Researcher: The target is the RNHCP domain-containing protein from Streptomyces.

Target sequence: MPENHDITIRGRLLAPDGSVVTCPVCDASTQLTVYGPDGGAGRLMCPDGHHFAPPAPIDPVDLLARAVADPRTEFLG

Starting nanobody sequence: QVKLQQSGGGLVQPGGSLRLSCAASESLSKFVVMGWYRQAPGNQRELVATILRYGITIYADSVKGRFTISRDNAKNTVYLQMNNLEPGDTAVYYCNLRRARTSDDESNYWGQGTQVTVSS

Structure prediction before any mutation:
């Protein structure tokens, strides 16, 4: 079976407008997972397993790119 | 502890090419982020390129189409191919490997830095 690849960020993800990305079901704002198939659109998942997308036009892969740009950003997995 | 040994770099004319290497003392499969940052005097360190564990590549806008990040898992080495170099690419380049932090152990590793100078 193809394995989905994912990356979990310890801290908060910031949208381009500076707002904190949060799960719409449980309000979790840390330990969010960016995942998706290679070459496909990214998706988000909270620690409780709720899958969501940020409001358009925000791409979860761009959120990950912004987080990675800060060399202090830590990952959980 | 993970050790990163950088090689490559040097002085090159505008339009020239260089390839930077970063050899890790452990398997690359242990890292979530494998990438390159650069810092010019008086500036903040900035992301140049990164490749994530699952294959997504991220490039700074200023280097897209000119730089290519790659890896050789058999050699535990990350590469940055830099083509069509410009004076604005002059900086010290650092490789950075980050693994998942699951304990108090260090998870964020830096190479020693390699000077790249683009000048006529």
């Amino acid at each position: 079976m193809p394995e989905n690849h994912d990356i979990t960020i310890r801290g908060r993800l910031l949208a381009p407008d500076g707002s904190v990305v949060t799960c719409p079901v449980c309000d979790a704002s840390t330990q969010l997972t960016v995942y998706g198939p290679d070459g496909g659109a990214g998706r988000l998942m909270c620690p409780d397993g709720h899958h969501f997308a940020p409001p358009a036009p925000i791409d979860p892969v761009d959120l990950l790119a912004r987080a990675v740009a800060d060399p202090r950003t830590e990952f959980l997995g | 502890q993970v050790k990163l040994q950088q090689s490559g770099g040097g002085l090159v004319q505008p339009g020239g090419s260089l390839r930077l290497s970063c050899a890790a003392s452990e398997s690359l499969s242990k890292f979530v982020v494998m990438g390159w940052y650069r810092q010019a005097p008086g500036n903040q360190r900035e992301l140049v390129a990164t490749i994530l564990r699952y294959g997504i590549t991220i490039y700074a806008d200023s280097v897209k189409g000119r730089f290519t990040i790659s890896r050789d898992n058999a050699k535990n080495t990350v590469y940055l191919q830099m083509n069509n170099l410009e004076p604005g690419d002059t900086a010290v380049y650092y490789c950075n490997l980050r693994r998942a932090r699951t304990s108090d152990d260090e998870s964020n590793y830096w190479g020693q830095g390699t000077q790249v100078t683009v000048s006529s």

Modeller: Every structure and binding effect here is computed rather than measured.

Researcher: What follows from changing the nanobody's valine 33 to proline, leucine 52 to serine, tyrosine 54 to alanine and alanine 100 to serine?

Modeller: Predicted affinity decreases sharply, and no reliable pose emerges. In the parent sequence, Val33, Leu52 and Ala100 cover hydrophobic target residues, including Val68, Ile7 and Leu76 respectively, while Tyr54 lies along target His5 to Ile7. Smaller side chains may uncover that surface.

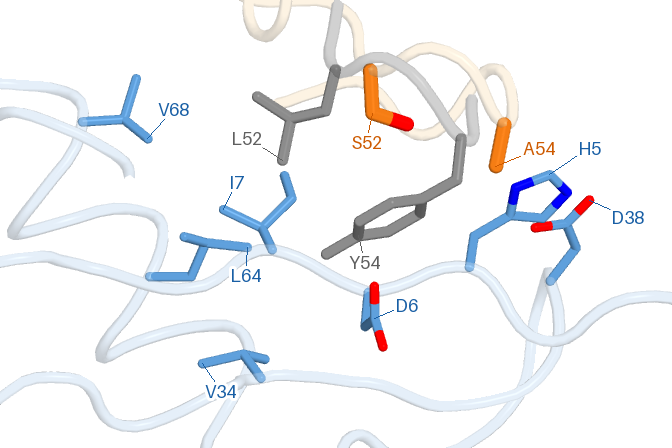
Tyrosine 54 to alanine and leucine 52 to serine, overlaid on the parent pose near target Ile7 and Leu64, with old side chains gray, new ones orange and target residues blue. The close-ups each come from a single predicted structure, whose polar contacts are dashed; the description keeps to bonds found in a majority of the models.

Researcher: And tyrosine 54 to glycine, arginine 98 to tyrosine, alanine 100 to valine and arginine 101 to phenylalanine?

Modeller: This variant is predicted to bind far worse, with no dependable pose. Binder Arg98 originally hydrogen-bonds to the target backbone at Val68, Asp70, Pro71 and Thr73, and Arg101 forms a salt bridge with target Glu74. Aromatic rings probably cannot reproduce that network.

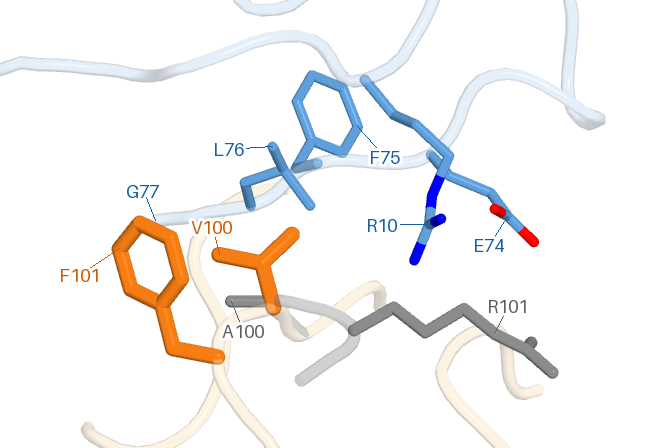
Arginine 101 to phenylalanine and alanine 100 to valine, overlaid on the parent pose near target Glu74 and Leu76.

Researcher: What about threonine 50 to asparagine, tyrosine 54 to lysine, arginine 98 to tyrosine and alanine 100 to histidine?

Modeller: By the model, it is much less likely to bind. Its placement is uncertain, but it removes binder Arg98 and puts more polar groups where Thr50 and Ala100 meet the target's hydrophobic Val68 and Leu76.

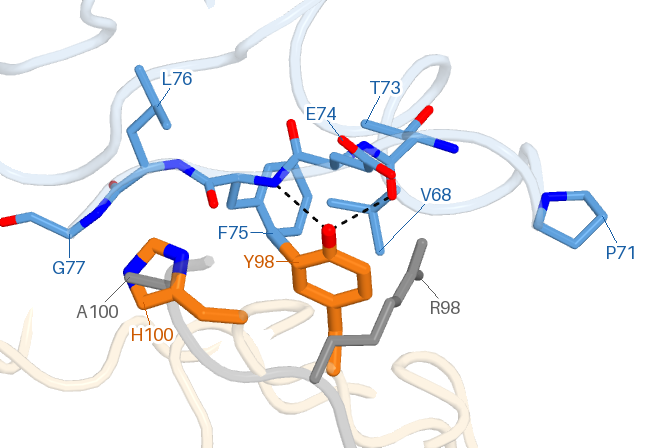
Arginine 98 to tyrosine and alanine 100 to histidine, near target Pro71 and Leu76.

Researcher: Arginine 53 to isoleucine, tyrosine 54 to asparagine, arginine 98 to alanine and asparagine 108 to tyrosine?

Modeller: These are predicted to destabilize the complex greatly, leaving its geometry unclear. Binder Arg98 and Asn108 both hydrogen-bond to the backbone of target Pro71, so replacing them together may release that loop.

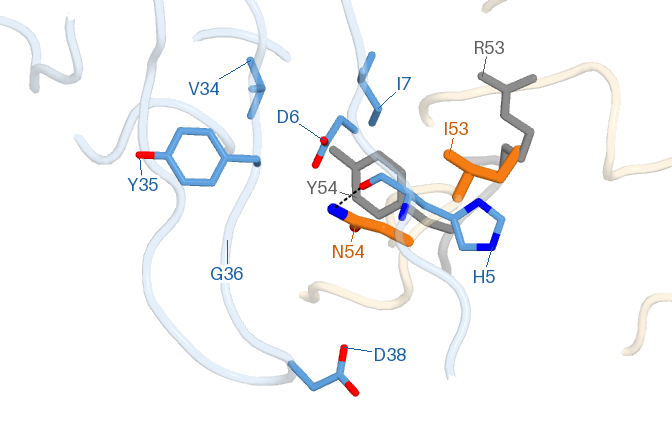
Tyrosine 54 to asparagine and arginine 53 to isoleucine, beside target His5, Asp6 and Ile7.

Researcher: Take valine 33 to tyrosine, leucine 52 to serine, tyrosine 54 to arginine and arginine 101 to asparagine.

Modeller: Binding is predicted to weaken severely. With no trustworthy pose, I can only infer that serine is too small and polar to replace binder Leu52 against target Ile7 and Leu64, and that tyrosine may crowd Val33's site.

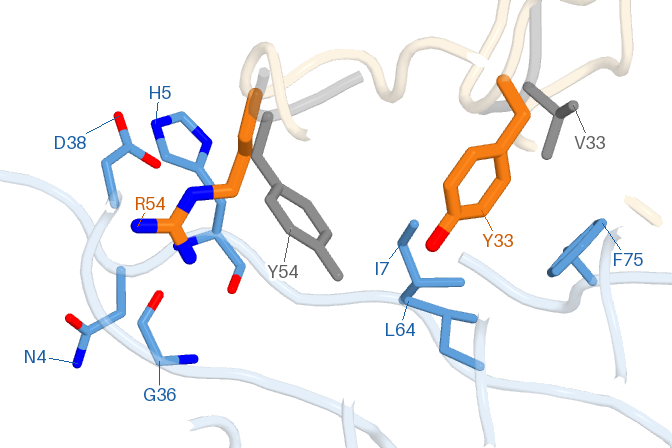
Tyrosine 54 to arginine and valine 33 to tyrosine, overlaid on the parent pose near target His5 and Phe75.

Researcher: How about threonine 50 to valine, isoleucine 58 to valine and asparagine 108 to serine?

Modeller: Predicted affinity is about unchanged, so the parent sequence stays. The new valines preserve contact with target Val68 and Ala65. Serine loses the hydrogen bond to target Pro71, suggesting that Asn108's bond is dispensable here.

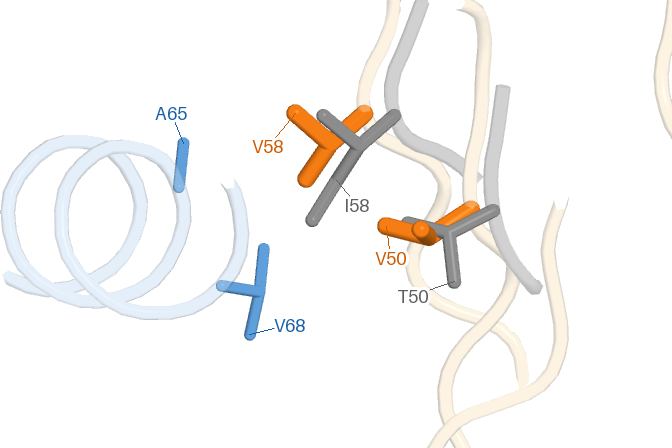
Isoleucine 58 to valine and threonine 50 to valine, beside target Ala65 and Val68.

Researcher: Leucine 52 to phenylalanine, tyrosine 54 to phenylalanine and asparagine 108 to glycine?

Modeller: The variant is predicted to bind about equally well and is not kept. Binder Phe52 adds target Val68 to leucine's contacts, and Phe54 adds target Gly39, while glycine lets go of target Pro71. Gains and losses may cancel.

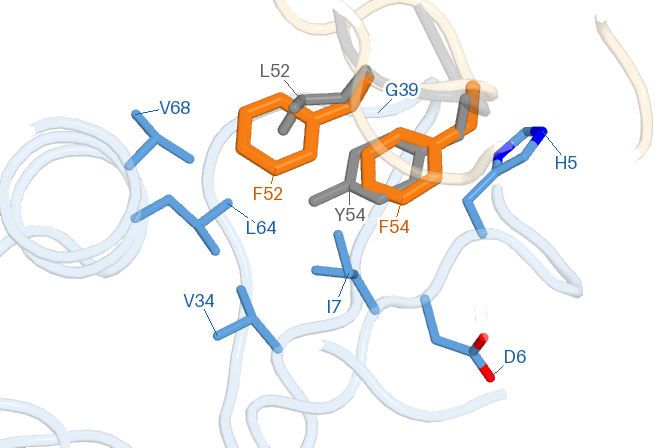
Tyrosine 54 and leucine 52 to phenylalanine, near target Ile7, Gly39 and Val68.

Researcher: What of leucine 52 to methionine, isoleucine 56 to valine, arginine 98 to leucine and arginine 99 to phenylalanine?

Modeller: They are predicted to weaken binding, and the pose is unresolved. Binder Ile56 and Arg99 only graze the target, so a likelier cause is Leu98, whose side chain cannot donate arginine's hydrogen bonds.

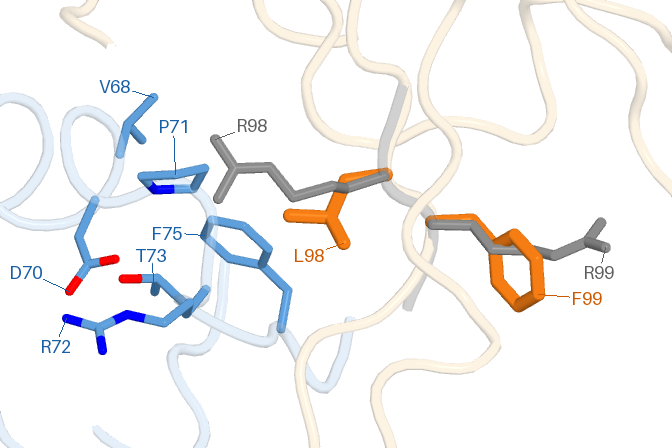
Arginine 98 to leucine and arginine 99 to phenylalanine, overlaid on the parent pose near target Pro71 and Phe75.

Researcher: And leucine 52 to lysine, arginine 53 to glycine and tyrosine 54 to phenylalanine?

Modeller: This one is far less likely to bind, by the model, and cannot be placed reliably. Lysine would bring a charge to where binder Leu52 meets target Ile7 and Leu64, probably a costly burial.

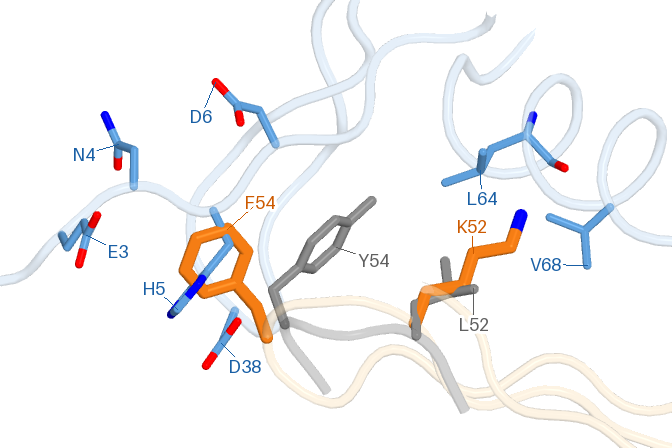
Tyrosine 54 to phenylalanine and leucine 52 to lysine, overlaid on the parent pose near target His5 and Leu64.

Researcher: Leucine 52 to histidine, tyrosine 54 to leucine and arginine 99 to tryptophan?

Modeller: Predicted affinity decreases, with no settled pose. Histidine may be too polar for Leu52's hydrophobic site, and leucine lacks the flat ring that binder Tyr54 lays along target His5 to Ile7.

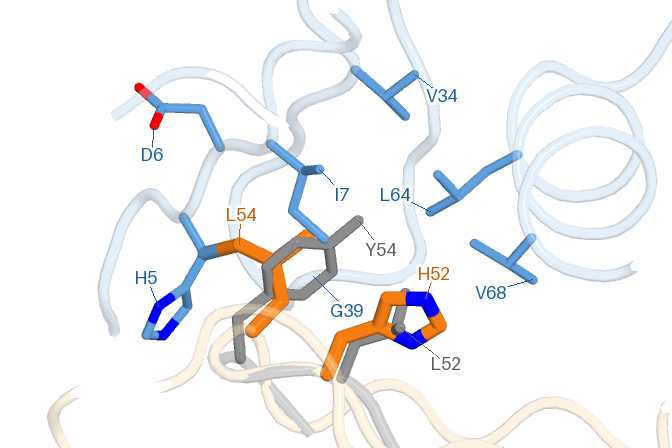
Tyrosine 54 to leucine and leucine 52 to histidine, near target His5, Ile7 and Leu64.

Researcher: Consider leucine 52 to phenylalanine, tyrosine 54 to phenylalanine, alanine 100 to proline and serine 107 to tryptophan.

Modeller: This variant is predicted to bind better and becomes the parent sequence. Binder Phe52 keeps target Ile7 and Leu64 and adds Val68 and Phe75. Phe54 makes a backbone hydrogen bond to target His5, and Pro100 trades target Leu76 for Gly77. Trp107 rests against target Arg72 and Glu74, where serine had no lasting contact. The phenylalanines were neutral alongside Gly108, so Trp107, Pro100 or retaining Asn108 may matter, but none is isolated.

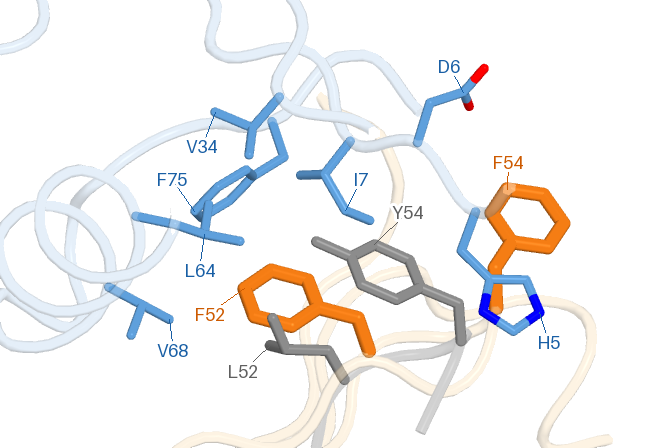
Tyrosine 54 and leucine 52 to phenylalanine, near target His5, Val68 and Phe75.

Researcher: From there, threonine 50 to isoleucine, phenylalanine 52 to tryptophan, isoleucine 56 to tyrosine and proline 100 to threonine?

Modeller: The replacements are predicted to destabilize the complex. Binder Trp52 loses target Phe75, and Tyr56 leaves target His5 and Leu64 for Val61. Thr100 gains target Phe75 and Leu76, apparently without compensating.

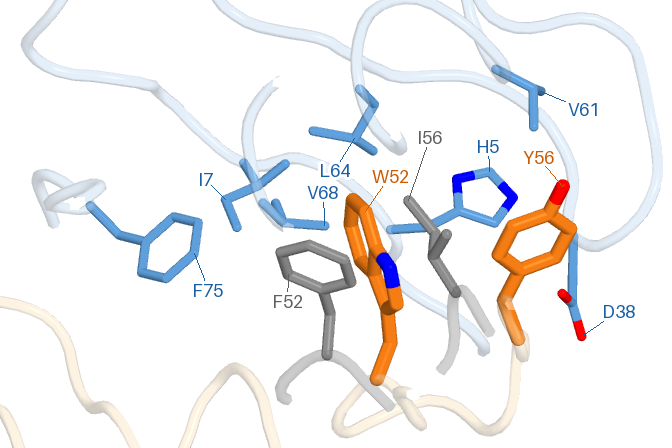
Phenylalanine 52 to tryptophan and isoleucine 56 to tyrosine, near target Val61, Leu64 and Phe75.

Researcher: Threonine 50 to phenylalanine, phenylalanine 52 to tryptophan and tryptophan 107 to glutamine?

Modeller: Predicted affinity decreases steeply. Binder Phe50 still meets target Val68, but Trp52 loses both Val68 and Phe75, perhaps because the large rings compete for room. Gln107 gives up tryptophan's packing against target Arg72 and Glu74, and binder Arg98 loses its hydrogen bond to target Pro71.

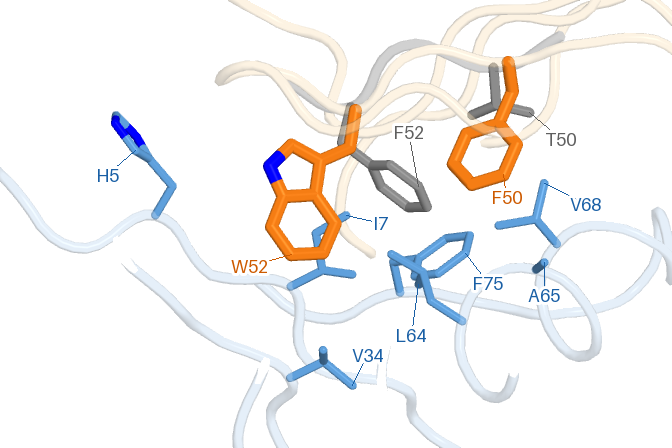
Phenylalanine 52 to tryptophan and threonine 50 to phenylalanine, around target Leu64, Val68 and Phe75.

Researcher: What about arginine 53 to tyrosine, glycine 55 to serine, arginine 98 to valine and arginine 101 to asparagine?

Modeller: That variant is predicted to bind worse. Binder Val98 touches target Phe75 but forfeits arginine's hydrogen bonds to the target backbone. Asn101 exchanges the salt bridge with target Glu74 for a hydrogen bond. Tyr53's new contact with target His5 seems insufficient to offset this.

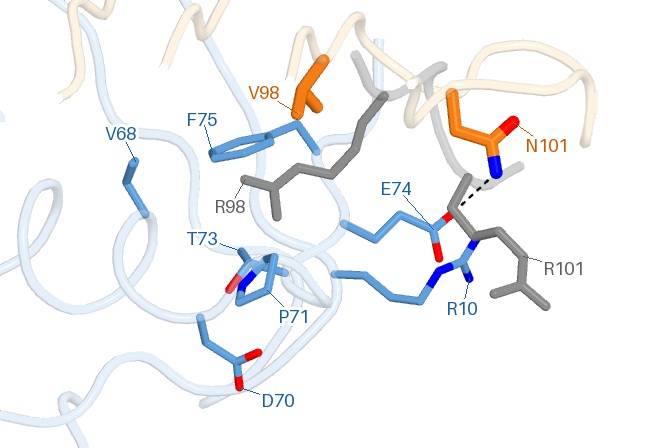
Arginine 101 to asparagine and arginine 98 to valine, along target Pro71, Glu74 and Phe75.

Researcher: And threonine 50 to serine, phenylalanine 52 to methionine, phenylalanine 54 to arginine and isoleucine 56 to leucine?

Modeller: It is about as likely to bind, by the model, and is not adopted. Binder Met52 retains only target Ile7, and Ser50 hardly reaches target Val68. Arg54 gains a salt bridge with target Asp6 and Leu56 a backbone hydrogen bond to target His5, which may balance the lost packing.

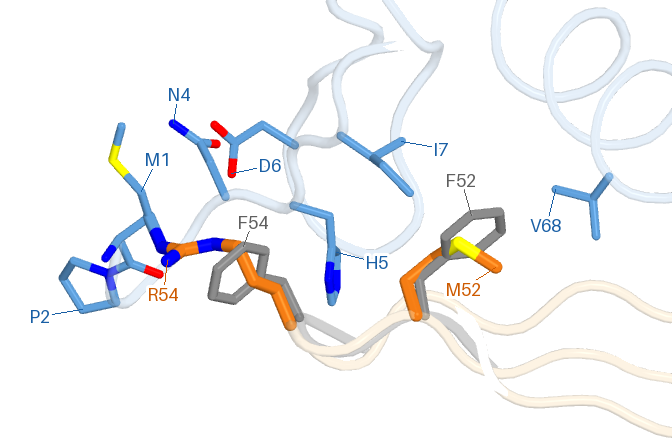
Phenylalanine 52 to methionine and phenylalanine 54 to arginine, beside target His5, Asp6 and Ile7.

Researcher: Phenylalanine 54 to alanine, asparagine 96 to aspartate and arginine 98 to histidine?

Modeller: Together they are predicted to weaken binding greatly. Binder Ala54 keeps its hold on target His5, but the shorter His98 bonds only to target Pro71 and Thr73, losing Val68 and Asp70. Asp96 also introduces a charge near target Pro71, which may add to the cost.

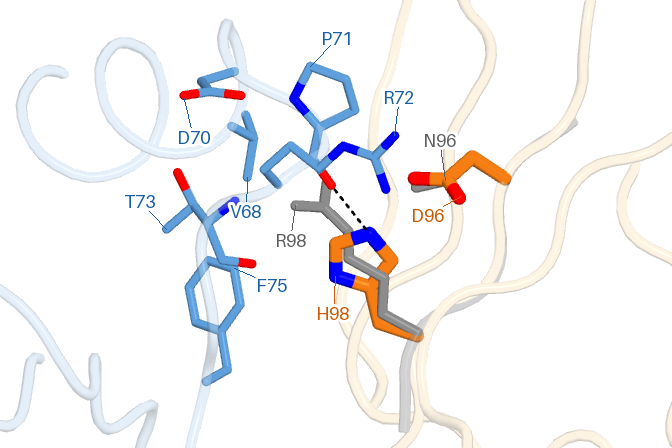
Arginine 98 to histidine and asparagine 96 to aspartate, near target Val68, Asp70 and Pro71.

Researcher: Take phenylalanine 52 to histidine, phenylalanine 54 to tyrosine, glycine 55 to serine and arginine 99 to tyrosine.

Modeller: The model finds this much less likely to bind. Binder His52 loses target Phe75 and sets a polar ring among hydrophobic residues, while Tyr54 disengages from target His5. Tyrosine makes contact there in the starting design, so its withdrawal probably reflects neighbouring replacements.

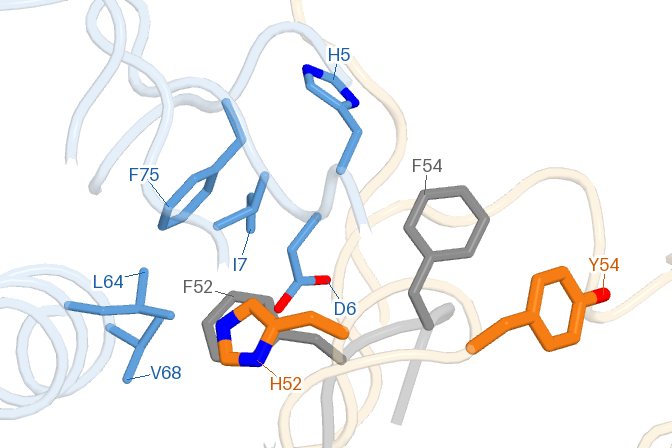
Phenylalanine 52 to histidine and phenylalanine 54 to tyrosine, near target His5, Ile7 and Phe75.

Researcher: Valine 32 to isoleucine, methionine 34 to asparagine, arginine 101 to lysine and threonine 102 to isoleucine?

Modeller: Predicted affinity holds roughly steady, and the parent sequence stays. Binder Lys101 loses the salt bridge with target Glu74 but gains a backbone hydrogen bond to target Arg10. Binder Ile32 keeps valine's contacts, while positions 34 and 102 make little or no contact either way.

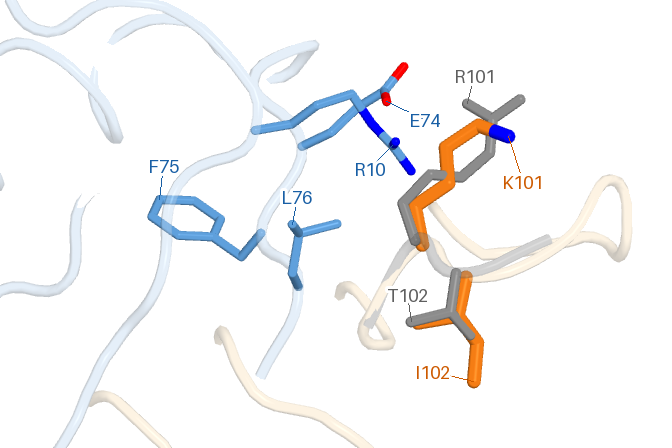
Arginine 101 to lysine and threonine 102 to isoleucine, near target Arg10, Glu74 and Leu76.

Researcher: How about arginine 53 to serine, isoleucine 56 to leucine and arginine 101 to lysine?

Modeller: These are predicted to strengthen binding and are carried forward. Binder Lys101 again exchanges the salt bridge for a bond to target Arg10. Ser53 drops a glancing contact with target Gly77, and Leu56 draws back from target His5 and Leu64. The contacts do not explain the gain, since Lys101 and Leu56 each also appear in a neutral variant.

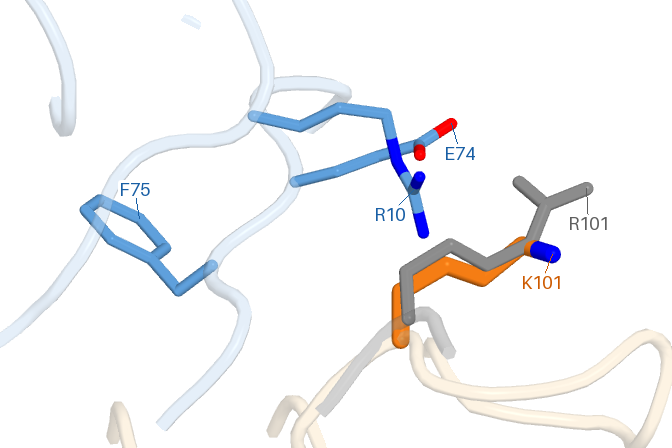
Arginine 101 to lysine, beside target Arg10, Glu74 and Phe75.

Researcher: Which design is best overall?

Modeller: That last variant, which is predicted to bind far better than the start and has a confidently modelled interface. It carries Phe52, Ser53, Phe54, Leu56, Pro100, Lys101 and Trp107.

Final sequence: QVKLQQSGGGLVQPGGSLRLSCAASESLSKFVVMGWYRQAPGNQRELVATIFSFGLTIYADSVKGRFTISRDNAKNTVYLQMNNLEPGDTAVYYCNLRRPKTSDDEWNYWGQGTQVTVSS

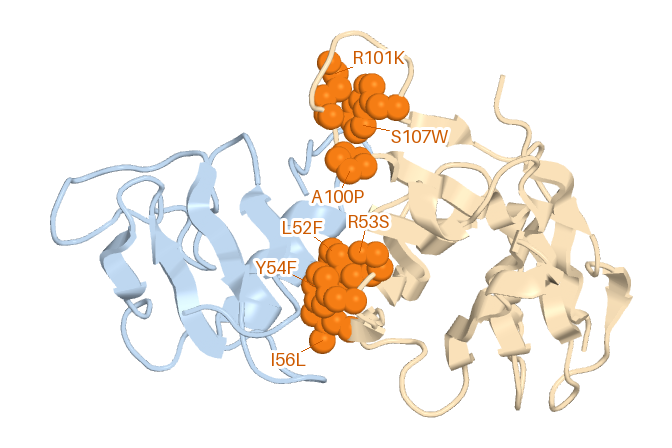
The whole final complex, with the target pale blue, the binder pale orange and side chains that differ from the start as orange spheres.

Researcher: What does this target want from a binder?

Modeller: The predictions favor hydrophobic cover for target Ile7, Leu64, Val68 and Phe75. Binder Phe52 spans that patch, supported by Val32, Val33, Thr50 and Ile58. At binder position 54, phenylalanine suits target His5 to Ile7, though arginine paired with target Asp6 is tolerated in one combination.

Along the target's Asp70 to Gly77 loop, they favor binder Arg98 as a long hydrogen-bond donor, since every variant replacing it is predicted to bind worse. Around it, binder Tyr37 and Trp110 meet target Pro71, Trp107 covers target Arg72 to Glu74, Pro100 meets target Gly77, and Lys101 pairs its backbone with target Phe75.

They disfavor variants with serine, histidine, lysine or bulky tryptophan at binder position 52, and large rings at both 50 and 52. Because the replacements always come in groups, each preference remains an inference.